# An antibody Fv against the UPF0225 protein D779_2394

The surface covered by this Fv on D779_2394, a UPF0225 protein from Pseudomonadota, consisted mainly of a long, aspartate-rich loop and neighbouring strands bearing both acidic and hydrophobic side chains. All structures and outcomes described here were computed, and no affinity was measured.

Target sequence: MPEPCPCGSGRPYPECCQPHIEGAARPRTAEELMRSRYTAYATHAIAYLSHSWHPDTRPSDLTPDRDLKWIGLKILSTEAGGPDDETGWVAFVARYKIGGRAHRLRERSRFVRHEGRWVYLDGEIEERHR

Starting Fv: VH: QVQLVQSGAEVKKPGASVKVSCKAFGYTFTDYLMHWVRQAPGQGLEWVGWIIFKSNTTRYAQKFQGRVTMTRDTSISTAYMELSRLRSDDTAVYYCARPYEKDDVYSWSWGQGTMVTVSS VL: DIQMTQSPSSVSASVGDRVTIACQASQYIFNVLNWYQQRPGKAPQLLIYKASNLQSGVPSRFSGSGSGTDFTLTINSLQPEDFATYYCQQKFSPRLTFGGGTKLEIK

Folding the sequences together gives this model.
Amino acid sequence: MPEPCPCGSGRPYPECCQPHIEGAARPRTAEELMRSRYTAYATHAIAYLSHSWHPDTRPSDLTPDRDLKWIGLKILSTEAGGPDDETGWVAFVARYKIGGRAHRLRERSRFVRHEGRWVYLDGEIEERHR
Amino acid sequence: QVQLVQSGAEVKKPGASVKVSCKAFGYTFTDYLMHWVRQAPGQGLEWVGWIIFKSNTTRYAQKFQGRVTMTRDTSISTAYMELSRLRSDDTAVYYCARPYEKDDVYSWSWGQGTMVTVSS
Amino acid sequence: DIQMTQSPSSVSASVGDRVTIACQASQYIFNVLNWYQQRPGKAPQLLIYKASNLQSGVPSRFSGSGSGTDFTLTINSLQPEDFATYYCQQKFSPRLTFGGGTKLEIK
Repeated sequence: MPEPCPCGSGRPYPECCQPHIEGAARPRTAEELMRSRYTAYATHAIAYLSHSWHPDTRPSDLTPDRDLKWIGLKILSTEAGGPDDETGWVAFVARYKIGGRAHRLRERSRFVRHEGRWVYLDGEIEERHR
Repeated sequence: QVQLVQSGAEVKKPGASVKVSCKAFGYTFTDYLMHWVRQAPGQGLEWVGWIIFKSNTTRYAQKFQGRVTMTRDTSISTAYMELSRLRSDDTAVYYCARPYEKDDVYSWSWGQGTMVTVSS
Repeated sequence: DIQMTQSPSSVSASVGDRVTIACQASQYIFNVLNWYQQRPGKAPQLLIYKASNLQSGVPSRFSGSGSGTDFTLTINSLQPEDFATYYCQQKFSPRLTFGGGTKLEIK
């Protein structure tokens, strides 16, 4: 029985992020890219992270941290980022644990086309205010 | 060999604008993004924003959004940062900086800095 | 933005001492952390990249360690030219953020 996708879409991994991470299909939308990148973090698919990152903003070689565990993703909103768009934004909350403590990352990420494919450009960490 | 040469010091009154230039030498200007970073006297380093020259794509720190504009002239390998509606707390040295992380070579080149003084 | 908390803000030490400077990120940044040295009136100079790699020309008495959220710069056997201000800086996000700096002063 296929495992559910780590991105929290409710779909099985082979039918959700796995084709993107393995290079069988490109994400068609910014949201699909965002979900696949979250799953790549959760599964330590570092090559996919590098490939799906804009070359001008990408950090050099990442080293997986075995003590870090990603434990959930919730997409809050999207703006543009459809199959025919050149730019898209995805706001999300990601949760992770380290040292037995849970943490949250809230970000509004910007995605663009680079050589025809969706890539992550940058993001703004959103503080919970009000 | 890589060198970033910035325009000279500026003295401005509150409410004015300033445009700092940064001319690049020794590499293909459009292949790398450029950061702008400032440092108020006696204070730490503060990121202002970045620009990707090929696509003319920018991102600014939130506190500068609406007051800063980063542009370039690729024909002369020069980046510009313009800051408007200047206040006295904009007094700082402004740096351009270019990261390079290719082929196992890791370097950051910084301009010499441009002092901008805002005083009445 | 990713907050970088650097400590101490200043340290007084003698030539030959060993000094350790700490930097903590508000979220995981893997090993994507730089250390800079800044002498008065000069632009910052890269000392260490990717947490632990010495930039070309940097003496081996400098070392960096850490990953994730906690990072350390160590200077063994301080020399007179090492009295400067040191900054950590994350590059995991292109929205760069810097530690507040550590001023290393001669005792």

Numbering is sequential along each chain. Antibody residues carry VH or VL, and unprefixed residues belong to the target.

## VH CDR3 and VL CDR3 at the long loop

The first design combined VH E101N with VL K91D. The glutamate had hydrogen-bonded to S60, while the lysine had only grazed R58 and P59. The pair was predicted to bind far more tightly and became the incumbent. VH N101 packed against S60, VL D91 brushed P59, and VL F92 gained contact with P59. Removing a negative charge near an acidic loop may have helped, as may removing a positive one near R58, but neither replacement was tested alone.

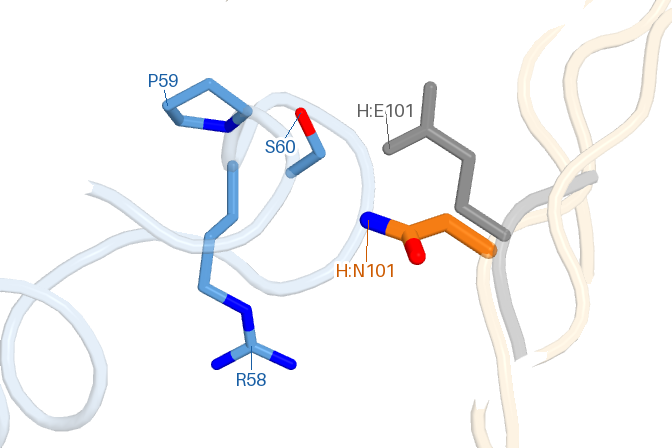
VH E101N beside target R58, P59 and S60, with the old side chain gray, the new one orange and target residues blue. Dashes in these pictures mark polar contacts in a single prediction; some don't hold up in repeat predictions, and the text doesn't count them.

## VL CDR3 and VH CDR1 around D56, T57 and the acidic strand

VL P94Y replaced a proline that rested on T57 and D122. Predicted affinity was far lower than the incumbent's. The complex could not be modelled reliably, so crowding by the large ring between loop and strand is only an inference.

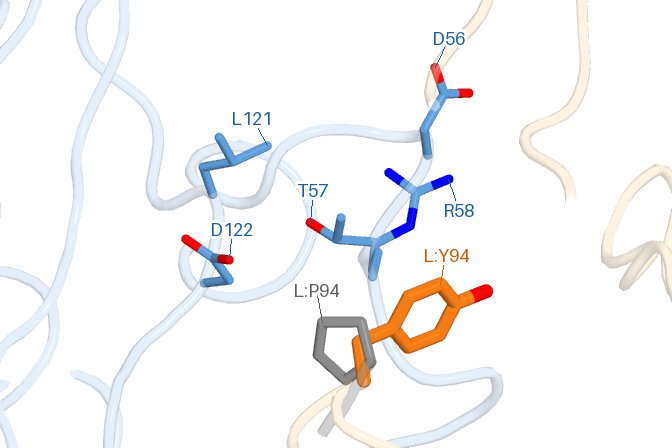
VL P94Y with target D56, T57, R58, L121 and D122.

VH L33R put arginine in place of a leucine packed against D56. The result was a large predicted loss. No dependable binding geometry emerged, and although arginine can pair with aspartate, there may have been too little room for it.

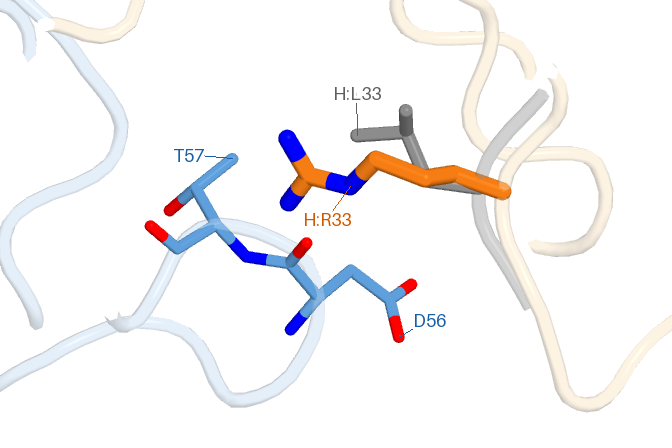
VH L33R, laid onto the incumbent's pose, near target D56 and T57.

VL R95Y exchanged an arginine lying against E124 for tyrosine. This design was predicted to bind far more weakly, and its placement on the target was uncertain. Losing a flexible, positive side chain beside an acidic strand is a plausible cause.

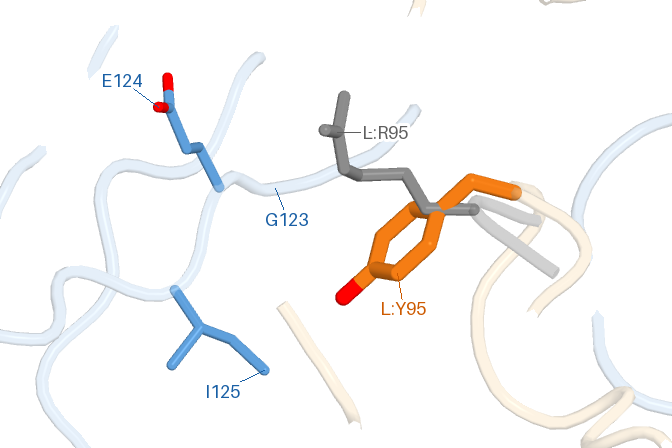
VL R95Y with target G123, E124 and I125.

VH L33Y introduced an aromatic ring where leucine met D56. Predicted affinity fell steeply, with no trustworthy pose to inspect. Since both a charged and a neutral replacement did poorly, size or shape seems a likelier explanation than charge.

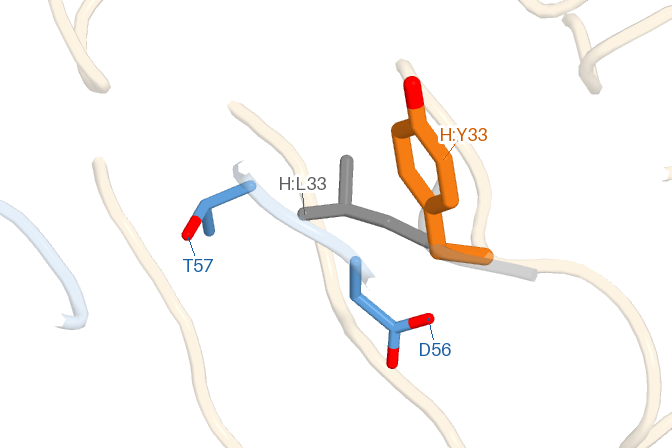
VH L33Y, laid onto the incumbent's pose, near target D56 and T57.

## VL CDR1 and CDR2 at the rim

VL Q27Y replaced a glutamine in glancing contact with Y96, L105 and I125. Predicted affinity was essentially unchanged, and the incumbent stayed. The tyrosine packed against Y96 and L105, and VL D1 gained a backbone-to-backbone hydrogen bond with I125, but VH R59 lost its salt bridge to E124. These changes may have cancelled out.

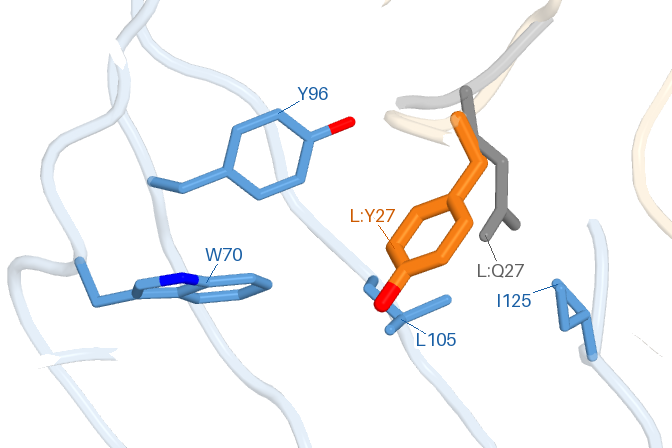
VL Q27Y among target W70, Y96, L105 and I125.

VL K50R kept the charge of a lysine that leaned on S60. The design was predicted to bind more weakly and was dropped. Arginine touched both S60 and D61, so the contacts offered no clear explanation.

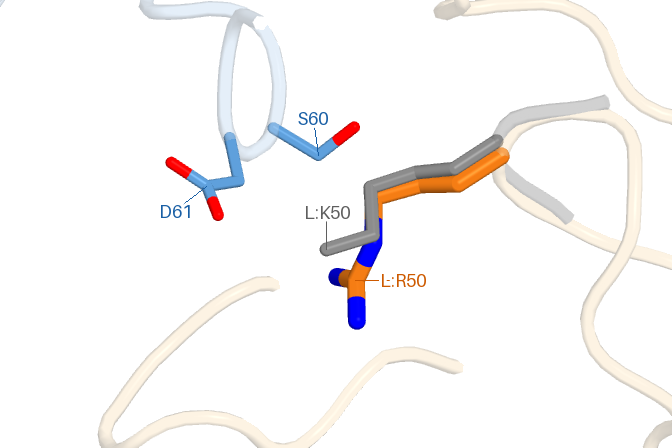
VL K50R beside target S60 and D61.

## VH CDR2 and VL CDR3 between loop and strand

VH I52L came together with VL P94V. The isoleucine had contacted D56, and the proline T57 and D122. A large predicted loss followed. VH L52 still met D56, but VL V94 retained only T57. VH L33 shifted from D56 to T57, and the backbone of VH T58 lost its hydrogen bond to R110. Modest changes in shape apparently disturbed the neighbouring fit, though either replacement could have been responsible.

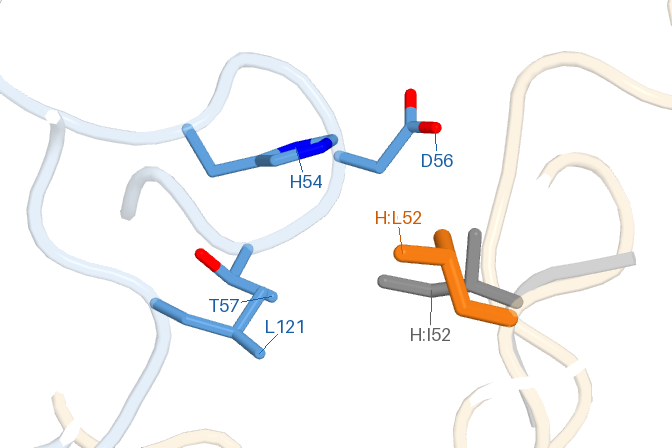
VH I52L with target H54, D56, T57 and L121.

VL P94L and VL R95L placed leucines where proline had met T57 and D122 and arginine had met E124. Predicted affinity was much lower, and the binding mode was unresolved. The effects cannot be separated, but every design altering either position fared badly, suggesting that this turn relied on proline's compact rigidity and arginine's charge.

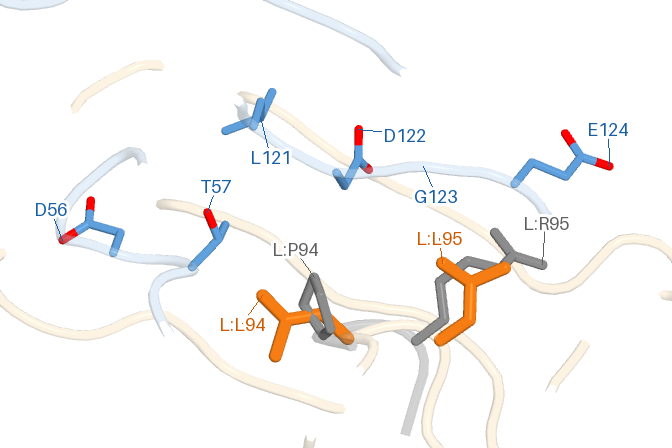
VL P94L and VL R95L with target D56, T57 and L121 through E124.

## VH CDR3 and VL CDR1 along the long loop

VH P99R replaced a proline that had no consistent contact with the target. This design was predicted to bind more tightly and became the incumbent. The arginine hydrogen-bonded to the backbone of D56 and R58, while VH N101 traded its packing on S60 for a hydrogen bond to the R58 backbone. The long side chain probably helped by reaching carbonyl oxygens, to which proline could donate nothing.

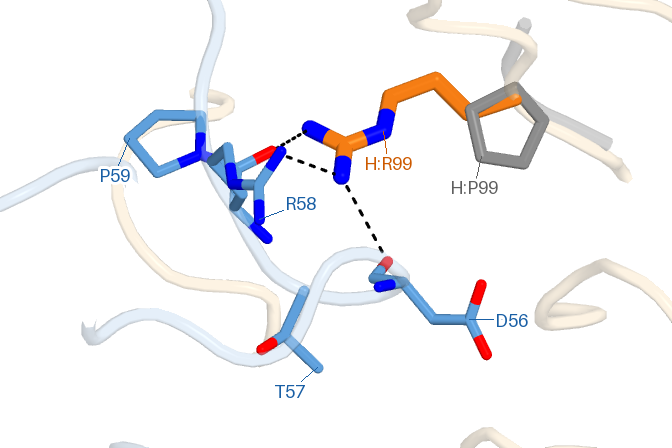
VH P99R beside target D56, T57, R58 and P59.

VL N31R changed an asparagine that only skimmed D61 and T63. It brought a predicted gain and was carried forward. The arginine hydrogen-bonded to the T63 backbone and formed a salt bridge with D65. VL Y28 gained a hydrogen bond to the D65 backbone, VL F30 reached T63 and VH N101 regained S60, while VL V32 lost P59 and VL F92 lost L62. The benefit may have come from this wider resettling as much as from arginine's own bonds.

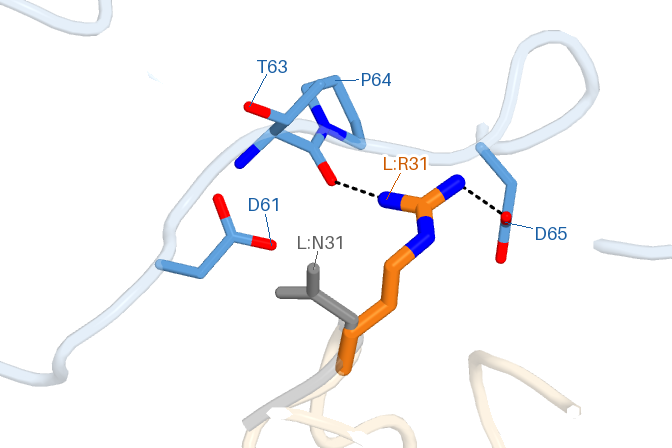
VL N31R with target D61, T63, P64 and D65.

VL V32D put a carboxylate where valine rested against D61. Predicted affinity was lower, so the valine stayed. The aspartate kept that packing and hydrogen-bonded to the D61 backbone, but VH N101 lost a hydrogen bond to the P59 backbone. The cost of shielding an acid from water beside another acid probably outweighed the new bond.

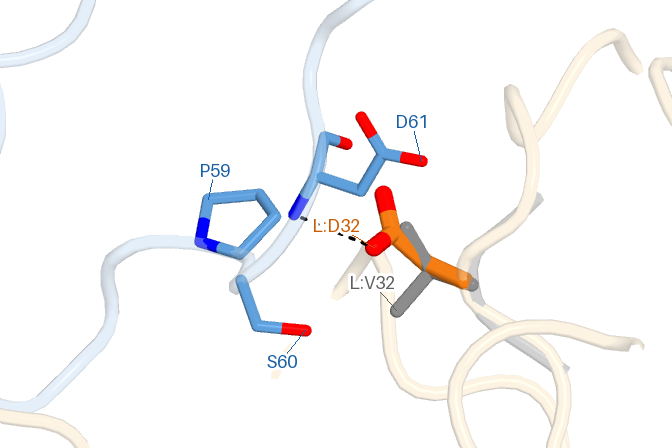
VL V32D beside target P59, S60 and D61.

## VH CDR2 with VL CDR1 and CDR3

VH R59K was paired with VL F92W. The arginine had formed salt bridges with D122 and E124 close to the like-charged R110, and the phenylalanine had packed against W53 and P59. Predicted affinity held level, and neither was kept. The lysine, still near R110, bridged only to E124, whereas the tryptophan added Y41 and L62. VH I52 also reached H54, and VL F30 reached L68. Broader packing may have offset the lost salt bridge.

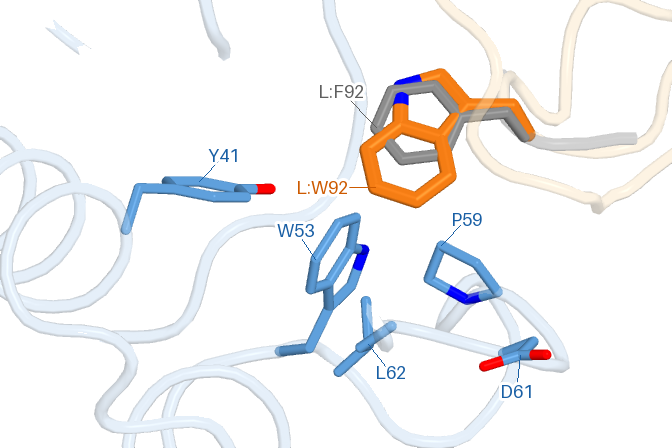
VL F92W among target Y41, W53, P59, D61 and L62.

VH K54S and VL R31S replaced a lysine without steady contacts and the arginine bonded to T63 and D65. The design was predicted to bind about as tightly as the incumbent, which remained. VH S54 merely grazed D56, and VL S31 grazed D61. Either the VH replacement compensated for the lost bonds, or the earlier gain at VL 31 owed something to removing asparagine.

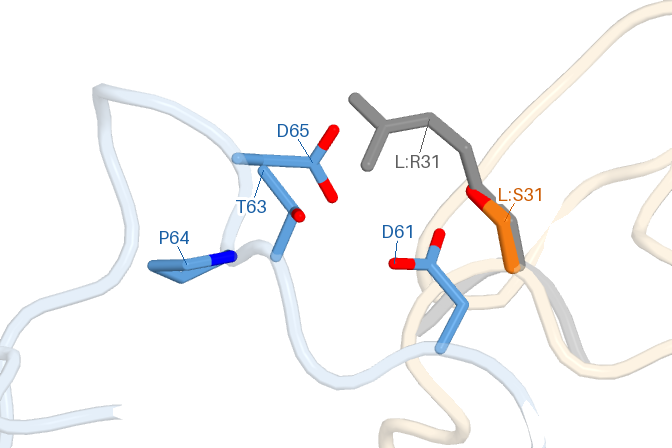
VL R31S with target D61, T63, P64 and D65.

VL L96V shortened a leucine that made no lasting contact with the target. There was no appreciable predicted change, and the incumbent stood. Valine also stayed clear of the target, which probably explains the indifference.

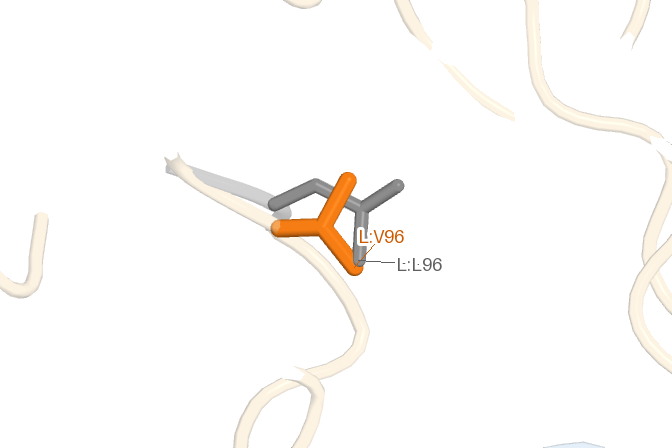
VL L96V, with no target residue near enough to be drawn.

## The whole interface

The best design carried VH P99R, VH E101N, VL N31R and VL K91D. It was predicted to bind far more tightly than the starting Fv, and its interface was modelled with confidence.

Final Fv: VH: QVQLVQSGAEVKKPGASVKVSCKAFGYTFTDYLMHWVRQAPGQGLEWVGWIIFKSNTTRYAQKFQGRVTMTRDTSISTAYMELSRLRSDDTAVYYCARRYNKDDVYSWSWGQGTMVTVSS VL: DIQMTQSPSSVSASVGDRVTIACQASQYIFRVLNWYQQRPGKAPQLLIYKASNLQSGVPSRFSGSGSGTDFTLTINSLQPEDFATYYCQQDFSPRLTFGGGTKLEIK

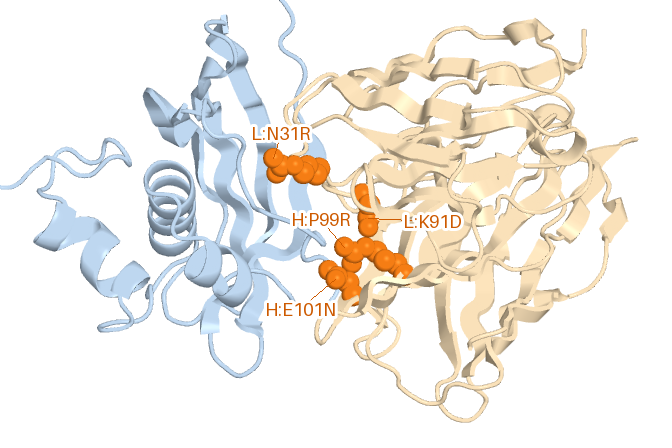
The final complex, with the target pale blue, the Fv pale orange and side chains that differ from the start as orange spheres.

The predictions favor hydrogen-bond donors facing the backbone of the long loop: arginine at VH 99, and asparagine at VH 101, which was tested only alongside VL D91. At VL 31 they prefer arginine to asparagine, although its salt bridge may be dispensable. Aromatics supply much of the modelled packing, with VL Y28 on L68, Y96 and I98, VL F30 on Y41 and L62, and VH W50 on L121, though these were never varied. VL F92 covers W53 and P59, and VH R59 pairs with D122 and E124; tryptophan and lysine, respectively, were tolerated together.

The predictions also favor keeping VH L33, VH I52 and VL P94 around D56 and T57, arginine at VL 95 beside the acidic strand, and lysine at VL 50. They argue against extra bulk at VH 33 or VL 94, an acid at VL 32, and assuming that added contacts alone will improve a design.